# Mutating a nanobody against a mycobacterial ANTAR domain protein

The target was an ANTAR domain-containing protein from Mycobacteriaceae, and the sequence used may represent one domain of it. The binding site was mostly helical, with a short stretch of loop, and mixed hydrophobic side chains with polar and charged ones.

Target sequence: MFHRSAGGRMRAEGVPPLDGRRALDLAEGILIGLRRCSVQQAFDELVTVARRHKVTVLAVASALVELATDAPAVPGHGLEVRAAVQVEWGQLLRSGGVPRLAAG

Starting nanobody: EVQLLESGGGLVQPGGSLRLSCAASGRTSDIVVGAWFRQAPGKERELVSEIFVSGATNYADSVKGRFTISRDNSKNTLYLQMNSLKPEDTAVYYCNAVTLRDFSLTDYWGQGTLVTVSS

Predicted complex (target, then binder):
């Protein structure tokens, strides 16, 4: 949540869809755990990957969570994003994390 | 909606310097990435440099050590300091801002400013 403390006002249902917020928070948590980076650095990385593959941050975050939890792919949905996430983070996930970020 | 206006382009001799500016207006609080791209004649637009909300920066290999991206959040302005300019830096330079809203990214572009490095 980028501005949770500053504003809770949302559409008629009160808060943003829980899945979107939860996916983003979980994806940031996965990156923080594996890279030992700041919350902002994890967010920057999600934005970077979303830009590179021309997809939404939600799609990237959701696919990362699915990959990290070994969740089954949803048929006919998100296969291109899931492949992109494999390219970007597959090695990191298989290694169980790397030492502190070496460059960047 | 975000509007971007570049300035600072011009004609300069090799080895010279220029500073590009990009003033942002509109919903600037949604900006999560500021960047400079360039497009030389007959080539595709390429990323030159970018700066994230965290302050982290990236540079194309061809400009590392010569160009510096920076921002002034109080003025909603992005800068590119270009030193040791070479003829191959000749291009139209575009300011880019990326906003995040409802978990979606949107790119905004300036009109471009021409930089000519003439030997």

Every structure and every effect on binding described here was computed rather than measured. Residues are numbered sequentially along each chain, not by an antibody scheme.

In the starting model, CDR1 placed Val32 against target Phe43 and Val47, and Val33 against target Arg51. In CDR2, Glu50 formed a salt bridge with that arginine, while Phe52 and Ser54 met target Asp44. CDR3 contributed Val98, Leu100, Phe103 and Leu105. Each trial was built on and compared with the parent, meaning the best design up to that point.

## Trial 1: V32D

V32D in CDR1 was predicted to weaken binding. The valine had rested against target Phe43 and Val47, and with aspartate the nanobody could not be placed reliably. A likely reason was the cost of stripping water from a carboxylate beside two hydrophobic side chains.

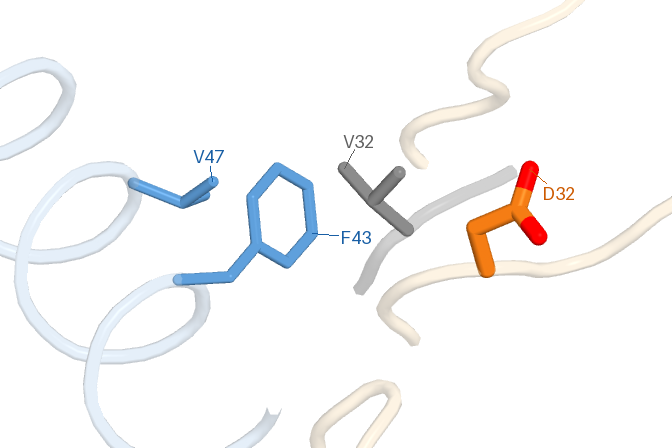
V32D laid onto the parent's pose near target Phe43 and Val47, with the old side chain gray, the new one orange and target residues blue. Each close-up shows one of several predicted models, with close polar atoms joined by dashes; only those that persist from model to model count as bonds in the text.

## Trial 2: S54K

With S54K in CDR2, predicted binding was greatly reduced. Ser54 had touched target Gln40 and hydrogen-bonded to Asp44, whereas the mutant had no dependable pose. Lysine might look like a good partner for aspartate, but it was probably too long to replace a close-range hydroxyl.

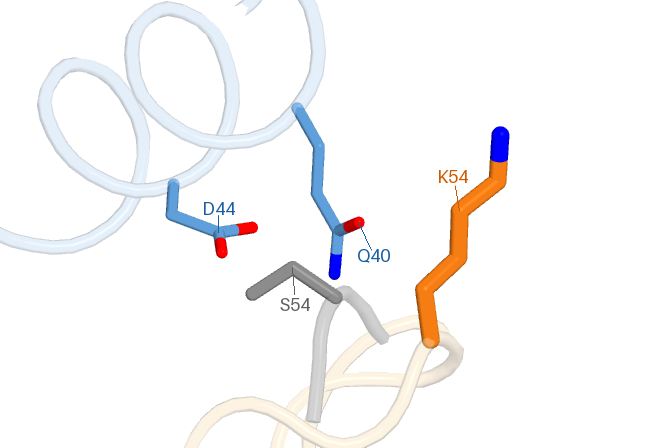
S54K beside target Gln40 and Asp44.

## Trial 3: F103W

F103W in CDR3 was predicted to strengthen binding, and this variant became the parent. Like phenylalanine, tryptophan lay against target Gly20, Arg21, Leu24 and Leu58 and shared a main-chain hydrogen bond with Val57. Since the partners were the same, the larger indole ring presumably covered them more fully.

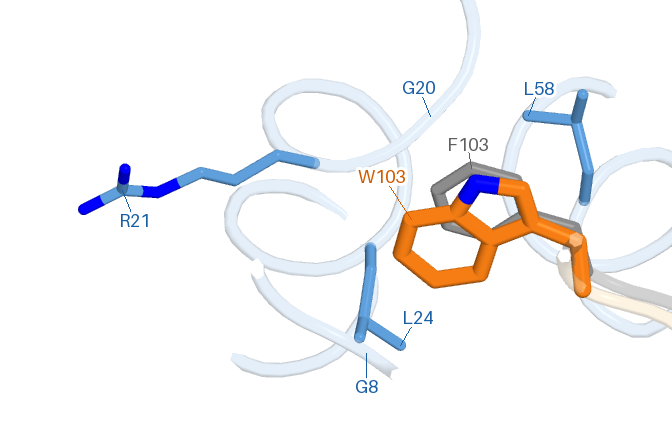
F103W among target Gly20, Arg21, Leu24 and Leu58.

## Trial 4: S54R

S54R was far inferior to the new parent by the score. Serine had contacted target Gln40 and held Asp44 through backbone and side-chain hydrogen bonds, and arginine left no convincing binding mode. Together with the lysine result, this suggested that fit mattered more here than complementary charge.

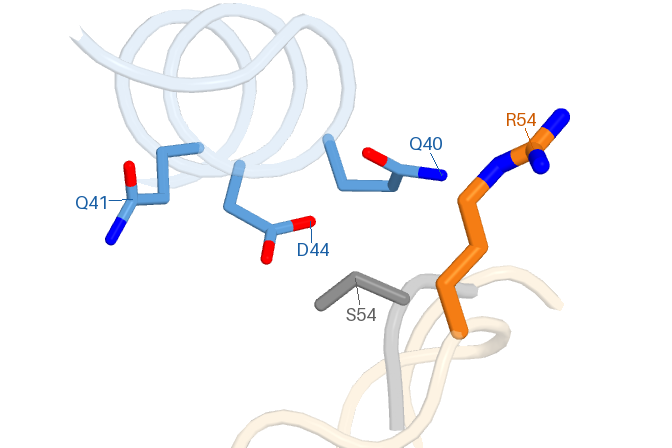
S54R with target Gln40, Gln41 and Asp44.

## Trial 5: L100R

L100R in CDR3 left predicted binding essentially unchanged and was not kept. Leucine had contacted target Phe43 and Val57, while arginine met Leu24 and Phe43 and formed a salt bridge with Glu28.

The pose also shifted. Binder Val33 moved from target Arg51 to Val47, and binder Phe37 and Leu47 reached Arg51. Meanwhile, Val32 lost target Val47 and Ser54 lost target Gln40. The gains and losses apparently cancelled out.

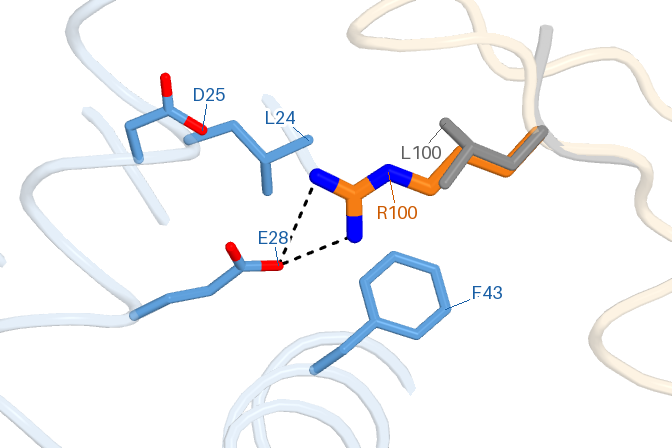
L100R with target Leu24, Asp25, Glu28 and Phe43, the parent laid onto the new pose.

## Trial 6: S54G/L105Q

The pair S54G/L105Q was predicted to be very harmful, and no reliable complex emerged. Glycine removed the hydroxyl that had bonded to target Asp44. Glutamine put a polar amide where CDR3's Leu105 had nestled among target Val47, Ala50, Arg51 and Val57. Either mutation could have been responsible.

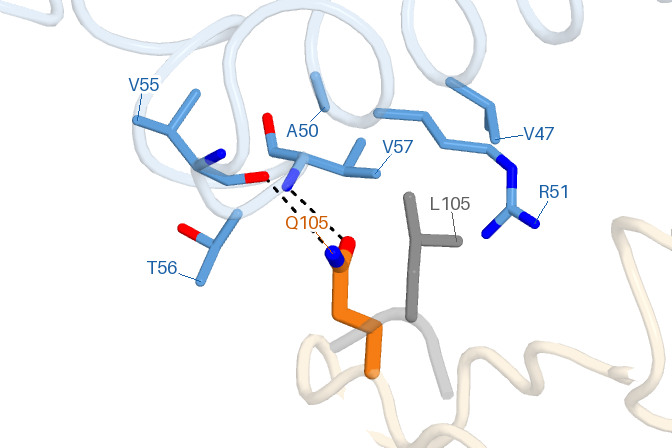
L105Q near target Val47, Ala50, Arg51 and Val57.

## Trial 7: I31T/I51E

I31T/I51E, spanning CDR1 and CDR2, was predicted to diminish binding sharply. Neither isoleucine had touched the target consistently, so contacts did not explain why the mutant lacked a trustworthy pose. One possibility was that these hydrophobic residues supported the nanobody's own loops.

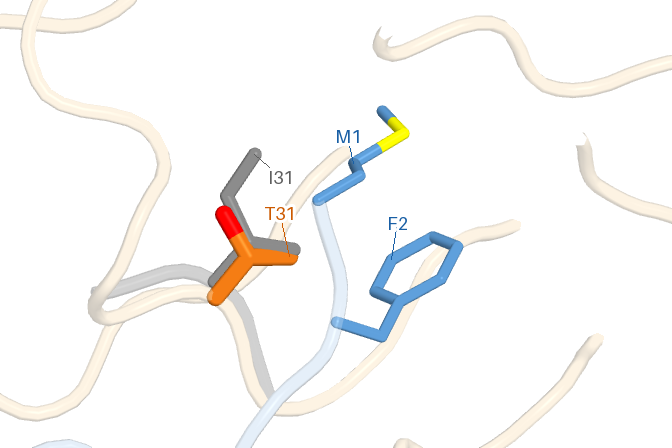
I31T laid onto the parent's pose, with target Met1 and Phe2.

## Trial 8: W103Y

Predicted binding was much reduced by W103Y. Tyrosine still reached target Gly20, Arg21, Leu24 and Leu58, but a hydrogen bond to the Arg21 backbone replaced the main-chain bond with Val57. Binder Ser54 also lost its backbone bond to target Asp44. Because phenylalanine had been tolerated, the added hydroxyl may have pulled the loop out of register.

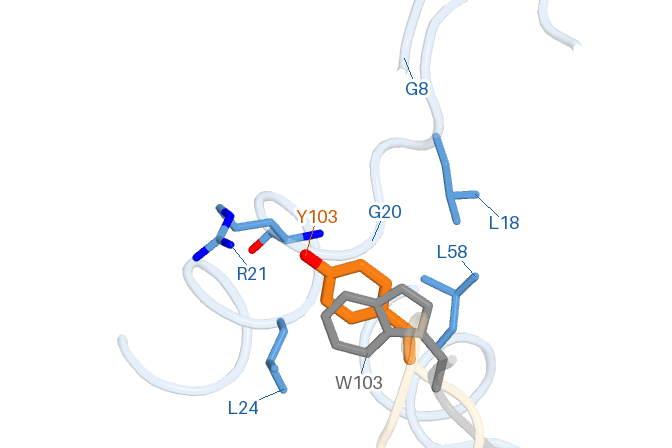
W103Y surrounded by target Leu18, Gly20, Arg21, Leu24 and Leu58.

## Trial 9: V53Y/W103S

By the score, V53Y/W103S was far inferior, and its placement on the target was uncertain. Val53 in CDR2 had only grazed target Gln40, Phe43 and Asp44, while Trp103 had covered the patch around target Leu24 and Leu58. Losing the indole seemed the likelier cause, although neither mutation was tested alone.

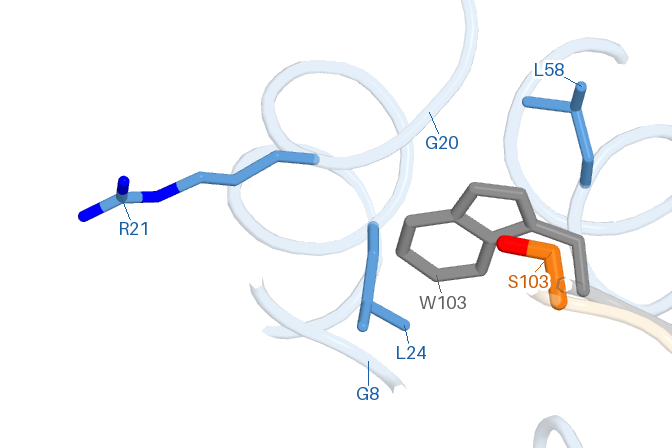
W103S laid onto the parent's pose, with target Gly20, Arg21, Leu24 and Leu58.

## Trial 10: V32E

V32E was predicted to weaken binding severely. Valine's contacts with target Phe43 and Val47 gave way to a complex with no well-defined pose. As with aspartate, the hydrophobic surface probably could not accommodate a negative charge, even on a longer side chain.

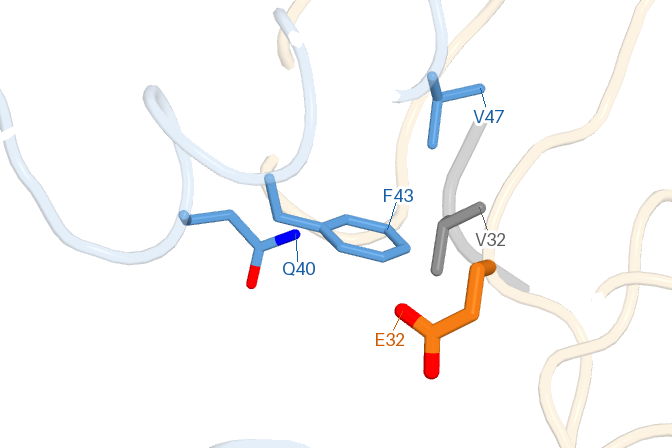
V32E next to target Gln40, Phe43 and Val47.

## Trial 11: W103T

W103T was predicted to be highly harmful. The tryptophan had bridged target Gly20, Arg21, Leu24 and Leu58, and without it the nanobody found no credible position. Threonine was presumably too small to span that surface.

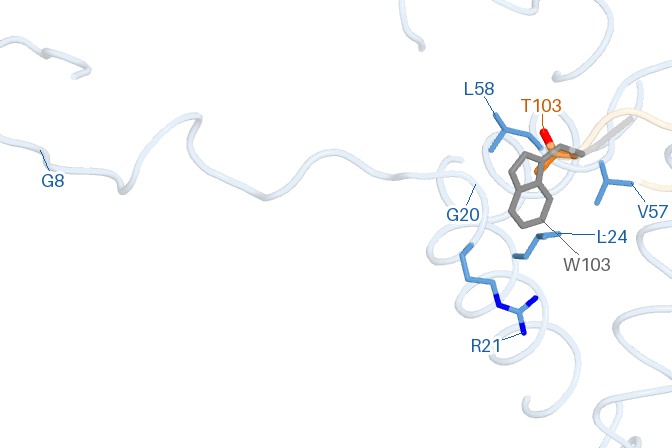
W103T with target Gly20, Arg21, Leu24, Val57 and Leu58.

## Trial 12: V53F

V53F was predicted to boost binding and joined F103W in the parent. Where valine had made only glancing contact, phenylalanine settled against target Gln40 and Phe43 and made a backbone hydrogen bond to Asp44. The ring likely filled underused space.

Elsewhere, binder Ser54 gained target Gln41 and Trp103 gained packing against target Val57. Binder Val32 and Val33 lost their respective contacts with target Val47 and Arg51.

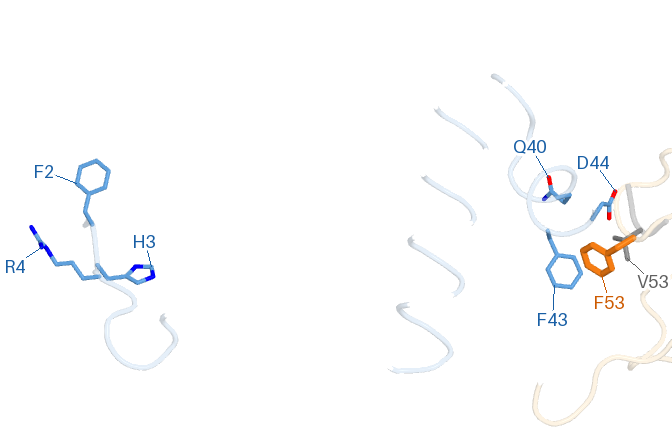
V53F with target Gln40, Phe43, Asp44 and the N-terminal Phe2, His3 and Arg4.

## Trial 13: E50D

E50D in CDR2 was predicted to diminish binding greatly. Glutamate had formed a salt bridge with target Arg51, which aspartate hardly reached. The charge was the same, so the likely problem was a side chain one methylene too short.

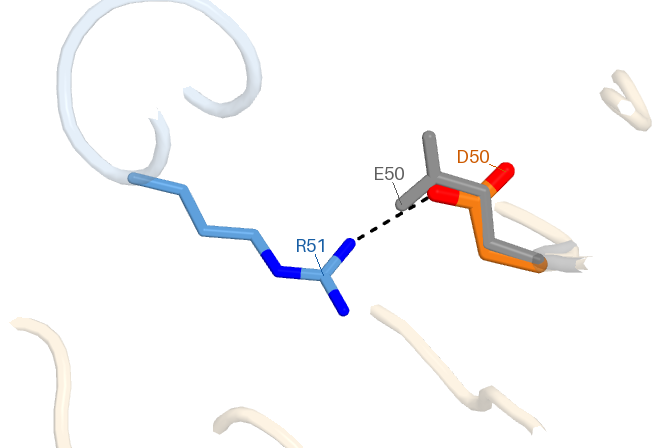
E50D and target Arg51, with the parent laid onto the new pose.

## Trial 14: F52L

F52L in CDR2 was predicted to be harmless, but brought no clear gain and was not adopted. Leucine leaned on target Asp44 just as phenylalanine had, although binder Trp103 lost its packing against target Val57. An aromatic ring seemed unnecessary at position 52.

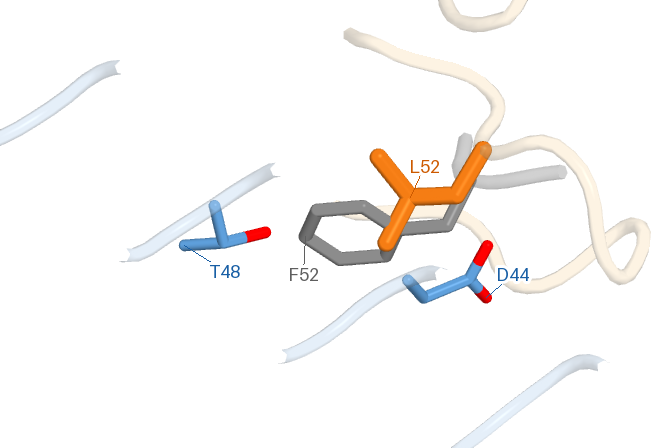
F52L beside target Asp44 and Thr48.

## Trial 15: F53P

With F53P, predicted binding was strongly reduced. Proline kept contact with target Phe43 but lost Gln40 and the backbone hydrogen bond to Asp44. The packing of Ser54 against target Gln41 and of Trp103 against target Val57 also disappeared. Proline's small size, rigidity and missing amide hydrogen could all have contributed.

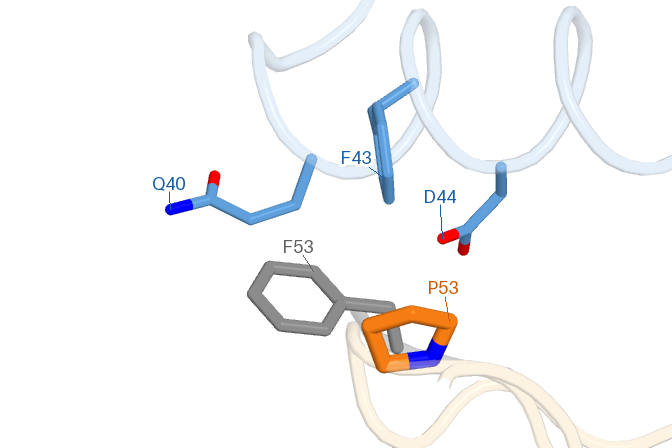
F53P with target Gln40, Phe43 and Asp44.

## Trial 16: F53I

F53I was far inferior to the parent by the score. Isoleucine retained target Phe43 and touched Phe2, His3 and Arg4, but gave up Gln40 and the bond to Asp44. These N-terminal contacts seemed a poor exchange, and a flat ring apparently suited the site better than a branched aliphatic group.

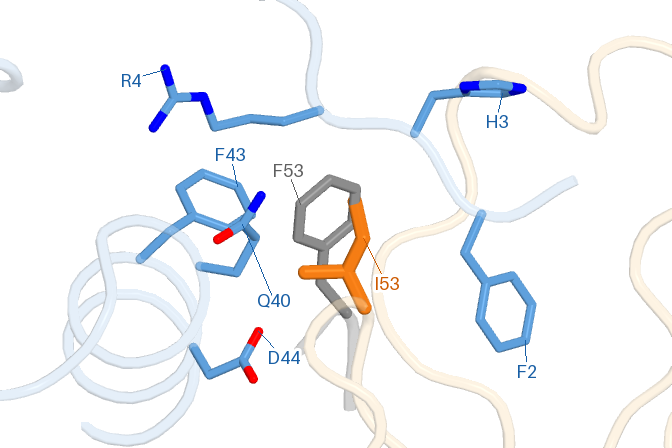
F53I with target Phe2, His3, Arg4, Gln40, Phe43 and Asp44, the parent laid onto the new pose.

## Trial 17: V33I/V98L

V33I/V98L was predicted to be helpful, and both mutations were carried forward. In the parent, Val33 only brushed target Val47 and Arg51. With the pose shifted, Ile33 sat against Val47, while Leu98 in CDR3 kept valine's contact with Arg51. Slightly larger hydrophobic side chains plausibly tightened the fit, but the gain could not be assigned to either alone.

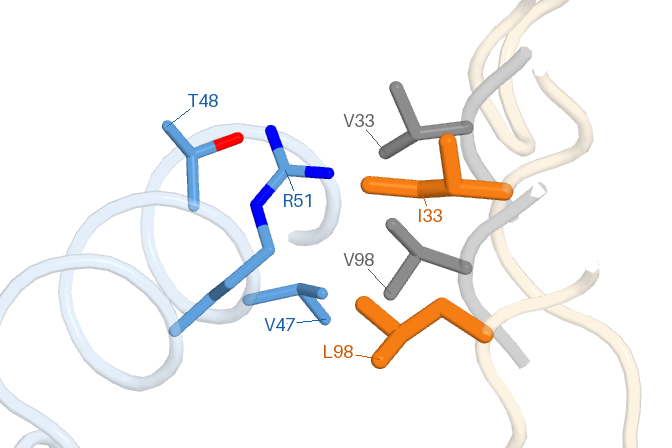
V33I/V98L near target Val47, Thr48 and Arg51.

## Trial 18: L98Y

Predicted binding was about unchanged with L98Y, so the parent kept leucine. Both side chains lay against target Arg51, and a shift in pose brought binder Ile33 against it too. Position 98 seemed to have room for a ring without benefiting from one.

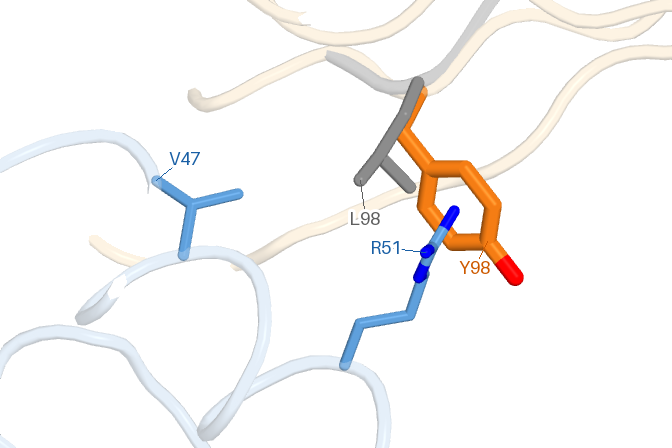
L98Y with target Val47 and Arg51.

## The final design: V33I/V53F/V98L/F103W

The best design was the one from trial 17. It was far superior to the starting nanobody by the score, and its interface was predicted with confidence.

Final sequence: EVQLLESGGGLVQPGGSLRLSCAASGRTSDIVIGAWFRQAPGKERELVSEIFFSGATNYADSVKGRFTISRDNSKNTLYLQMNSLKPEDTAVYYCNALTLRDWSLTDYWGQGTLVTVSS

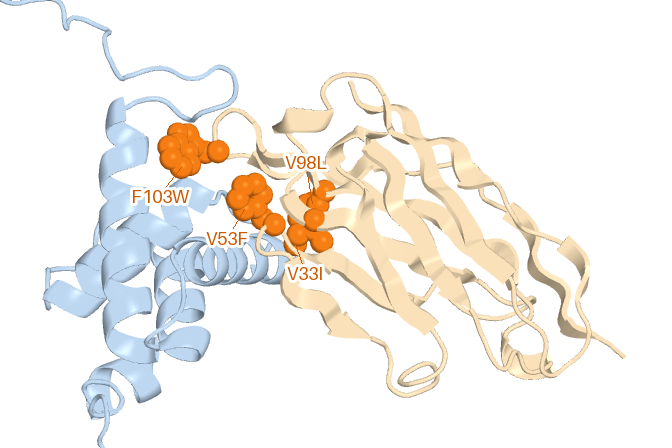
The final complex, with the target pale blue, the binder pale orange and the side chains of V33I/V53F/V98L/F103W as orange spheres.

## What this target wants from a binder

The predictions favored two aromatic anchors. Binder Trp103 covered target Gly20, Arg21, Leu24, Val57 and Leu58 while keeping a main-chain bond to Val57, and binder Phe53 lay against target Gln40 and Phe43. Hydrophobic side chains at binder positions 32, 33, 100 and 105 covered the surface formed by target Phe43, Val47 and Val57, with Ile33 and Leu98 favored as a pair.

The preferred polar contacts appeared to depend on length: a small serine at 54 for target Asp44, and a full-length glutamate at 50 for target Arg51. There was more freedom at 52, 98 and 100, which accepted leucine, tyrosine and arginine, respectively, with little predicted change.

The predictions argued against acids at 32, long basic residues at 54, aspartate at 50, proline or isoleucine at 53, and tyrosine or small polar residues at 103. The paired mutations also suggested caution with polar replacements for Leu105, Ile31 and Ile51, even though those isoleucines made no steady contact with the target.